# Side-chain swaps in a nanobody against ribosomal protein bS6

The target is small ribosomal subunit protein bS6 from Chloroflexota.

Target sequence: MAYELMYVVRPTVDEQTLASINEKVEKFITSAGGEVVKRDDWGKRRLAYPIAKFTEGFYAVLTFNFSPTAVRDLERALKLTEQVLRFIVVRLEDA

Starting nanobody, numbered sequentially along the chain: EVQLVESGGGVVQPGGSLRLSCVASRIRVSRRRMAWYRQTPGNQRDWLATIFASGIIFYADSVKGRFTVSRDNAKNTVYLQMNSLRPEDTALYYCRDETYDYWGQGTLVTVSS

In silico complex, binder last:
Amino acid sequence: MAYELMYVVRPTVDEQTLASINEKVEKFITSAGGEVVKRDDWGKRRLAYPIAKFTEGFYAVLTFNFSPTAVRDLERALKLTEQVLRFIVVRLEDA
Amino acid sequence: EVQLVESGGGVVQPGGSLRLSCVASRIRVSRRRMAWYRQTPGNQRDWLATIFASGIIFYADSVKGRFTVSRDNAKNTVYLQMNSLRPEDTALYYCRDETYDYWGQGTLVTVSS
């Protein structure tokens, strides 16, 4: 099944920390047997509303193949990742 | 087959406005990463804006503040509202399903001074 994950990282992290977080997020997917098809880094962007008093964050979007039964665990792992301010997982239509 | 059909192009004076539409078939625009591009003769297609399945929208700096993307899920349509048009906005405008790399045939916008 194809999915889209958008996640936002605190704007205060340095480049090395951002890279480490991005790698960790991809490992949540690949460790559960998923396949990252596409990664788009959008850089620092304004939030629609403040989160934990931050008004911006580093946006990244992943397109990936994943088991529907593993999505709950992915979401739990993202919730536990302190530097991730927000994420959204959307199931895409099958081709 | 998947079809993306752009419309709403035309001739407009500088400073004018146009709204482009992209009607999709066999996919749901709410479940896809949809984008607008434009192309002038002899050049590569330029990215303008993307609306993600989540509803988040990013714009190219060249059009930020002048162009607005929206979608109507009931009509399965993505819109590009273009304001404060300039002669350099003259181009063929394309809708794209970026999730599976599907393109429409484009709609022509001419901004003539």
């Amino acid at each position: 099944m194809a999915y889209e994950l958008m996640y936002v990282v605190r704007p205060t992290v340095d480049e090395q920390t951002l890279a480490s977080i991005n790698e960790k997020v991809e490992k949540f997917i690949t460790s559960a047997g998923g396949e990252v098809v596409k990664r788009d880094d959008w850089g620092k962007r304004r939030l629609a509303y403040p989160i934990a008093k931050f008004t911006e964050g580093f946006y990244a979007v992943l397109t990936f193949n994943f088991s529907p039964t593993a999505v709950r665990d992915l979401e739990r792992a993202l919730k536990l990742t302190e530097q991730v301010l927000r994420f959204i997982v959307v199931r895409l239509e099958d081709a | 087959e998947v079809q993306l059909v752009e419309s709403g192009g035309g001739v407009v004076q500088p400073g004018g406005s146009l709204r482009l539409s992209c009607v999709a078939s066999r996919i749901r625009v709410s479940r896809r990463r949809m984008a607008w591009y434009r192309q002038t003769p002899g050049n590569q297609r330029d990215w303008l804006a993307t609306i993600f399945a989540s509803g988040i929208i990013f714009y190219a700096d060249s059009v930020k503040g002048r162009f607005t993307v929206s979608r109507d899920n009931a009509k399965n349509t993505v819109y590009l509202q273009m304001n404060s048009l300039r002669p350099e906005d003259t181009a063929l405008y394309y809708c794209r399903d970026e999730t599976y790399d599907y393109w429409g045939q484009g709609t022509l916008v001419t901004v003539s001074s």

Every structure and outcome here is a model's prediction, untested by experiment.

## F52W

Consider F52W in the binder's CDR2, where F52 rests against target E4, W42 and V61. Does it raise, lower, or preserve binding?

Result: It lowers predicted binding, so the starting design remains our reference. W52 keeps those neighbours and adds target D40, but binder R33 loses its salt bridge to target E4 and hydrogen bond to T63. The larger ring probably crowds the site.

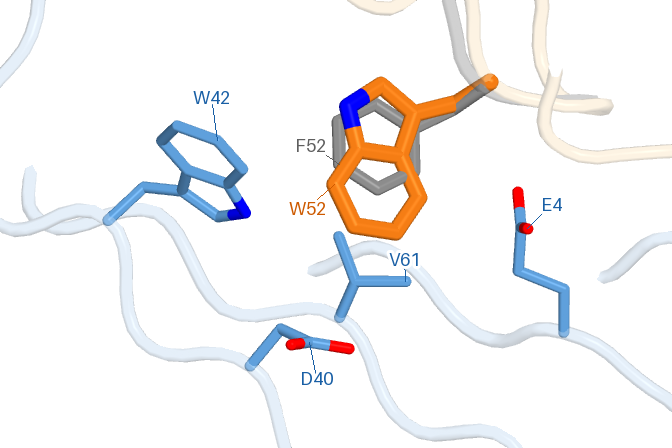
F52W beside target E4, D40, W42 and V61, with the old side chain gray, the new orange and the target blue. These views use one predicted model apiece and draw its polar contacts as dashes; the text goes by what most predictions agree on, which may be fewer bonds.

## F58S

Binder F58, in CDR2, lies against target W42, R45 and Y59. Will F58S let the binder engage more strongly?

Result: No, far less strongly in the model. No reliable pose emerges; serine is presumably too small and polar to cover this largely aromatic patch.

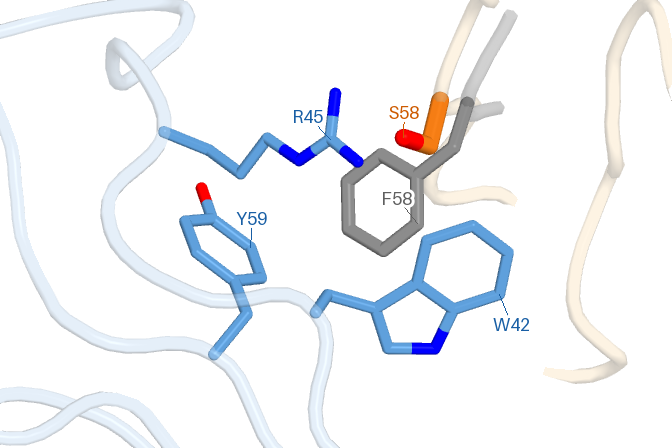
F58S with target W42, R45 and Y59.

## F58E

What happens to binding if we go with F58E, replacing that same ring beside target W42, R45 and Y59?

Result: Predicted binding gets much weaker, and the mutant cannot be placed confidently. Any attraction to target R45 apparently fails to replace hydrophobic packing.

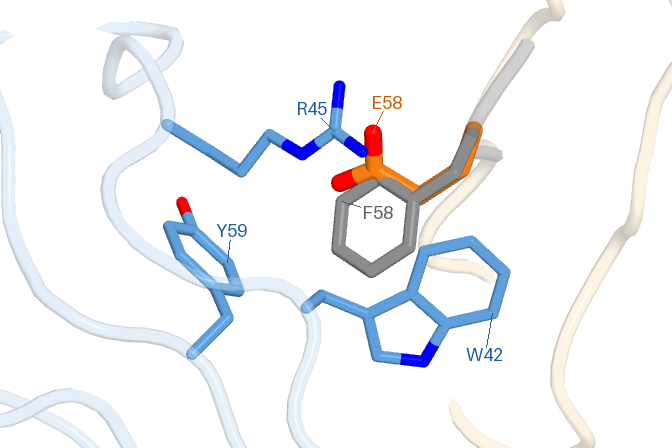
F58E with target W42, R45 and Y59.

## I27V

Binder I27, in CDR1, makes no consistent target contact. Is I27V a gain, a loss, or a wash?

Result: A predicted wash, and the reference stands. Valine finds no steady partner either, so trimming a carbon probably matters little.

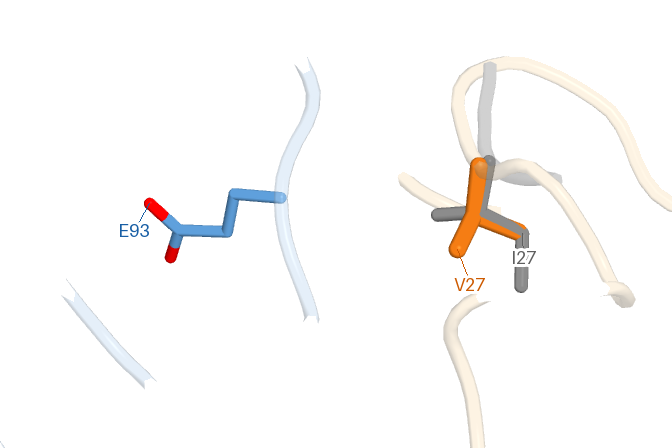
I27V with target E93.

## R33L

Binder R33, in CDR1, forms salt bridges with target E4 and D40, hydrogen-bonds to T63, and sits near the like-charged K38. Does R33L raise, lower, or preserve binding?

Result: It sharply lowers computed binding, leaving no dependable pose. Leucine cannot supply those polar interactions, which likely outweigh any repulsion from K38.

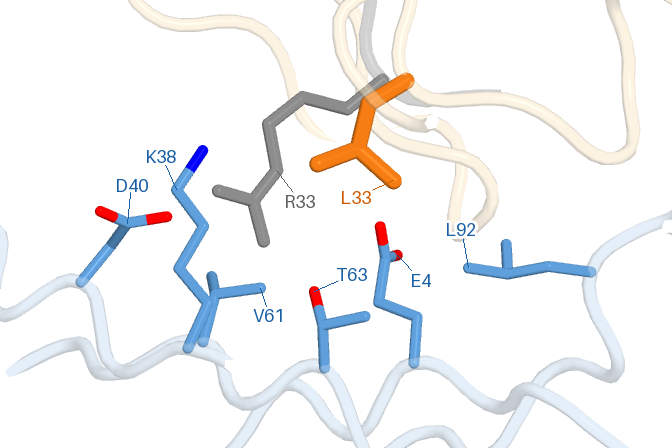
R33L with target E4, K38, D40 and T63.

## F52I

Return to binder F52, against target E4, W42 and V61. Will F52I give stronger engagement?

Result: Yes, stronger by prediction, and this mutant becomes the reference. I52 trades target W42 for M6. Binder I56 gains contact with target Y59, binder F58 with target V61, and binder R32 hydrogen-bonds to the target's L92 backbone, although binder R33 loses its bridge to E4. A smaller hydrophobic side chain may let its neighbours settle closer.

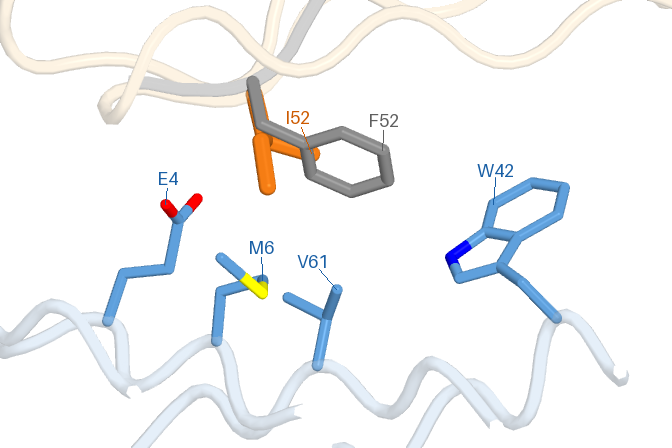
F52I with target E4, M6, W42 and V61.

## I27K

Binder I27 now just grazes target D94. What happens if we go with I27K?

Result: Predicted binding improves, and the swap joins F52I in the reference. K27 touches the target's last residue, A95, and hydrogen-bonds to its backbone. Binder R31 gains packing and a backbone hydrogen bond with target E93, binder R32 shifts its bond from target L92 to D94, and binder R28 leaves D94. A long, positive side chain plausibly suits this acidic tail.

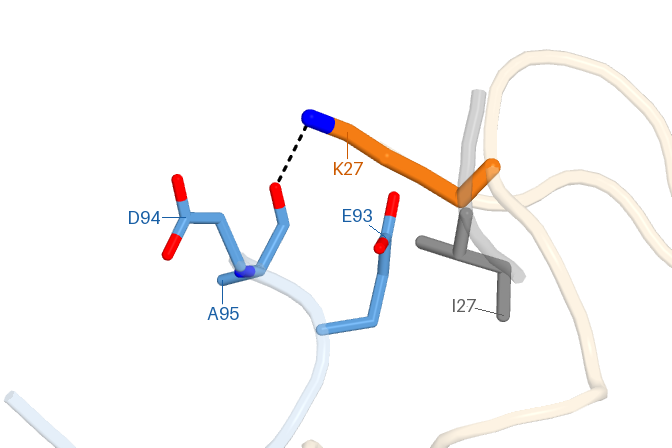
I27K with target E93, D94 and A95.

## Y100F

Binder Y100, in CDR3, hydrogen-bonds to the backbone of target E93 and leans on D94 and A95. A quick check on Y100F: gain, loss, or wash?

Result: A modelled loss. The ring contacts survive, but the hydrogen bond disappears with the hydroxyl, which is the likely cost. Binder R31 also comes near the like-charged target R91.

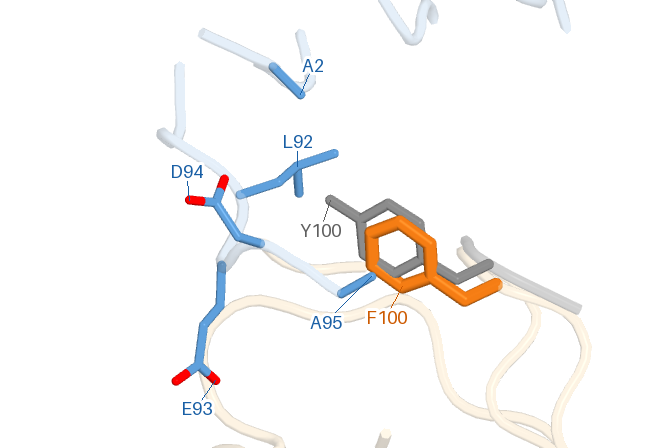
Y100F with target E93, D94 and A95.

## F58M

Consider F58M, with binder F58 now covering target W42, R45, Y59 and V61. Does binding rise, fall, or hold?

Result: It roughly holds in the prediction, and the reference keeps F58. Methionine reaches only W42 and R45, while binder I52 and I56 take over contact with W42 from binder W47. Given the serine and glutamate mutants, hydrophobic bulk seems more important than aromaticity.

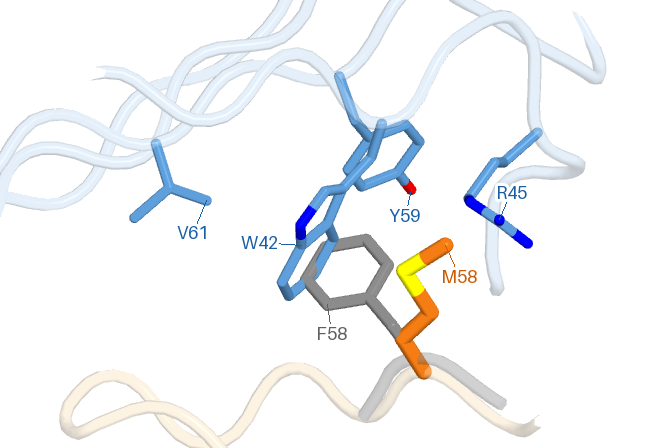
F58M with target W42, R45, Y59 and V61.

## R28F

Binder R28, in CDR1, rests on target E93. Will R28F make the binder hold more tightly?

Result: No, it is expected to hold less tightly. F28 has no consistent contact, and the hydrogen bonds from binder K27 to target A95 and binder R31 to target E93 vanish. Arginine may help keep the loop beside the acidic tail.

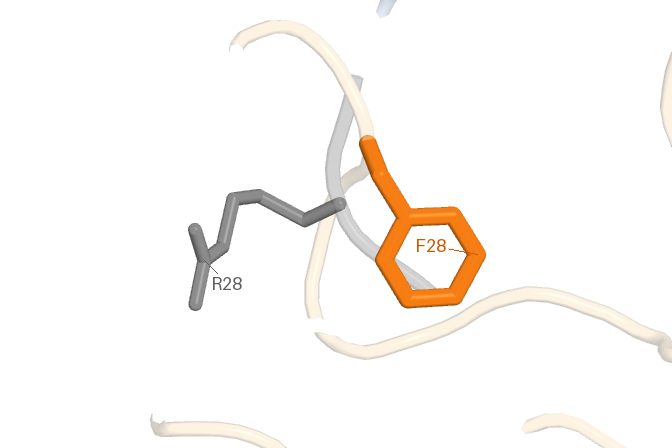
R28F, with the old binder laid onto the new pose.

## I52K

Binder I52 nestles against target E4, M6 and V61. What does I52K do to binding?

Result: Computed binding gets far weaker, with no trustworthy pose. Although E4 is nearby, burying a charge beside M6 and V61 probably costs too much.

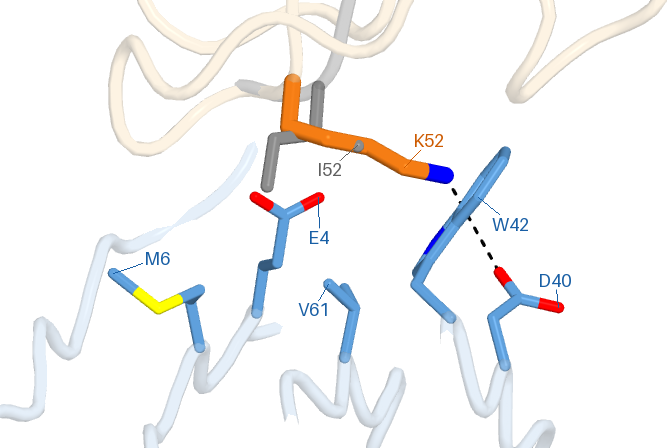
I52K with target E4, M6, D40, W42 and V61.

## T99V

Binder T99, in CDR3, only brushes target L92. How about T99V: gain, loss, or wash?

Result: A predicted gain, carried into the reference. V99 sits against L92, where a methyl likely suits leucine better than a hydroxyl does. Binder R31 reaches target V90 and exchanges its E93 packing for a salt bridge, while binder A53 settles against target E4. Binder K27 loses its hydrogen bond to A95.

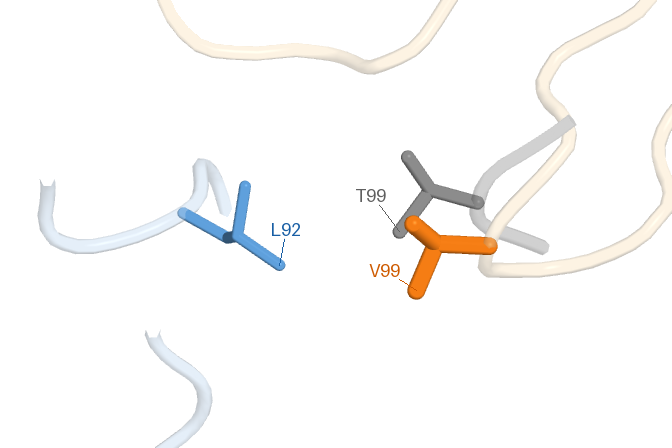
T99V with target L92.

## R31S

Binder R31, in CDR1, touches target V90, hydrogen-bonds to the backbones of R91 and E93, and pairs with E93's charge. Does R31S raise, lower, or preserve binding?

Result: It lowers modelled binding. S31 touches only target L92. Binder K27 and R28 pick up target D94, but binder R32, A53 and V99 lose packing. Arginine's reach and charge appear to organize this region.

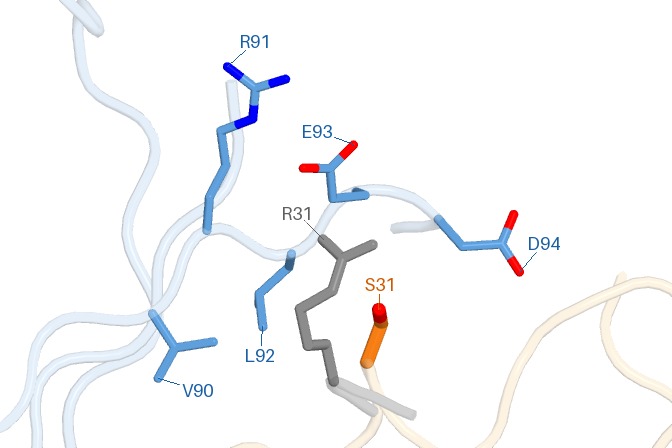
R31S with target V90, R91, L92, E93 and D94.

## S54D

Binder S54, in CDR2, touches target I88 and hydrogen-bonds through its own backbone to target E4. Will S54D strengthen engagement?

Result: No, predicted engagement is much weaker. D54 keeps I88 but loses the bond to E4, whose negative charge probably repels it. Binder Y102 also leaves target A95. New links from binder R33 to target T63 and binder E98 to target K38 evidently do not compensate.

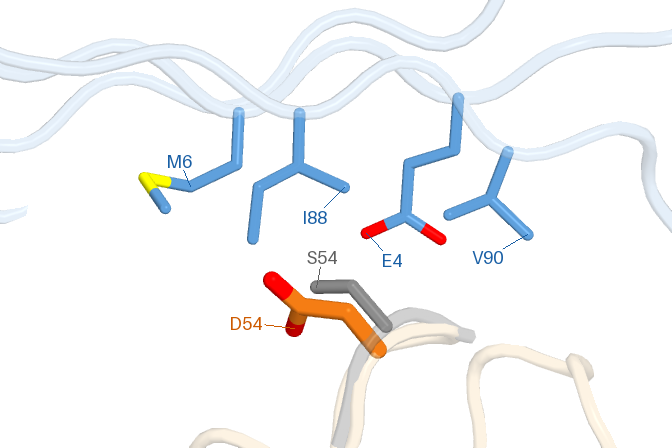
S54D with target E4, M6, I88 and V90.

## S54F

What happens if that same serine, beside target E4 and I88, takes the swap S54F?

Result: Binding weakens greatly in the model. F54 keeps the backbone bond and I88 and adds target V90, so the contacts do not explain the drop. Together with S54D, it suggests that this position needs a small residue.

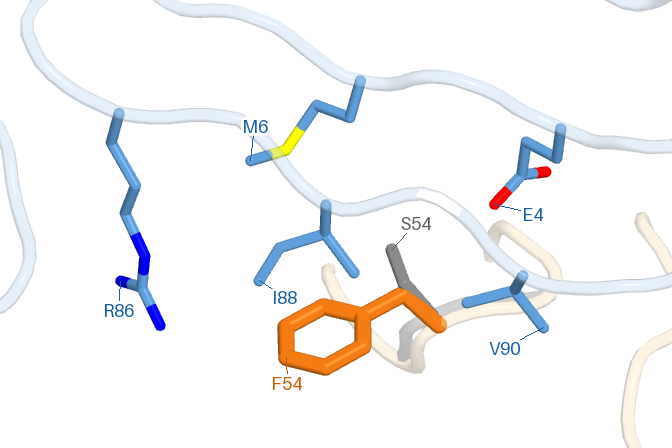
S54F with target E4, M6, R86, I88 and V90.

## K27S

Binder K27 still lies against target A95. Is K27S a gain, a loss, or a wash?

Result: A computed loss, so lysine stays. S27 touches target E93 instead, while binder R31 gains target L92 but loses its bond to the R91 backbone. Serine presumably lacks the length and charge that suit the tail.

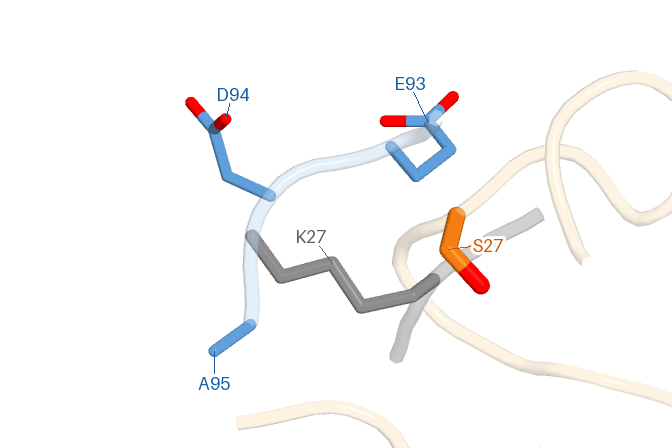
K27S with target E93, D94 and A95.

## I27K, F52I and T99V together

The best design carries these three swaps and is predicted to bind far better than the start.

Final sequence: EVQLVESGGGVVQPGGSLRLSCVASRKRVSRRRMAWYRQTPGNQRDWLATIIASGIIFYADSVKGRFTVSRDNAKNTVYLQMNSLRPEDTALYYCRDEVYDYWGQGTLVTVSS

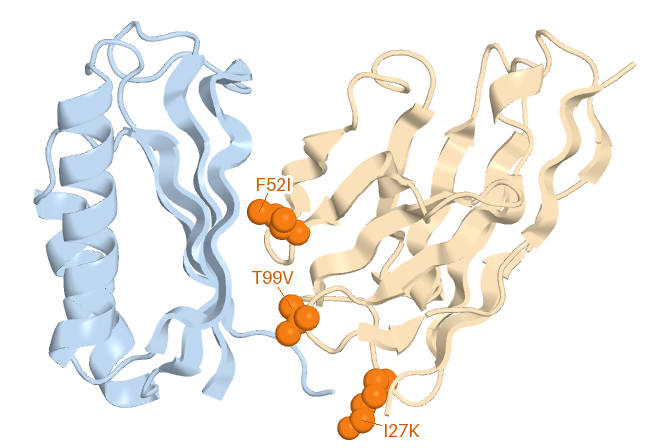
The final complex, with the target pale blue, the binder pale orange and the changed side chains as orange spheres.

So what does this target want? Across its strands, the predictions favor hydrophobic side chains of fitting size. At binder position 52, facing target M6 and V61, isoleucine does better than the aromatic rings tried. At 58, over target W42 and R45, phenylalanine or methionine serves. They also favor keeping binder R33 opposite target D40, and a small serine at 54 beside target E4.

Along the target's tail, from L92 to A95, the predictions favor long, positive side chains at binder positions 27, 28 and 31, valine at 99, and tyrosine with its hydroxyl at 100.

They argue against lysine or tryptophan at 52, serine or glutamate at 58, acid or bulk at 54, and stripping the positive side chains from CDR1.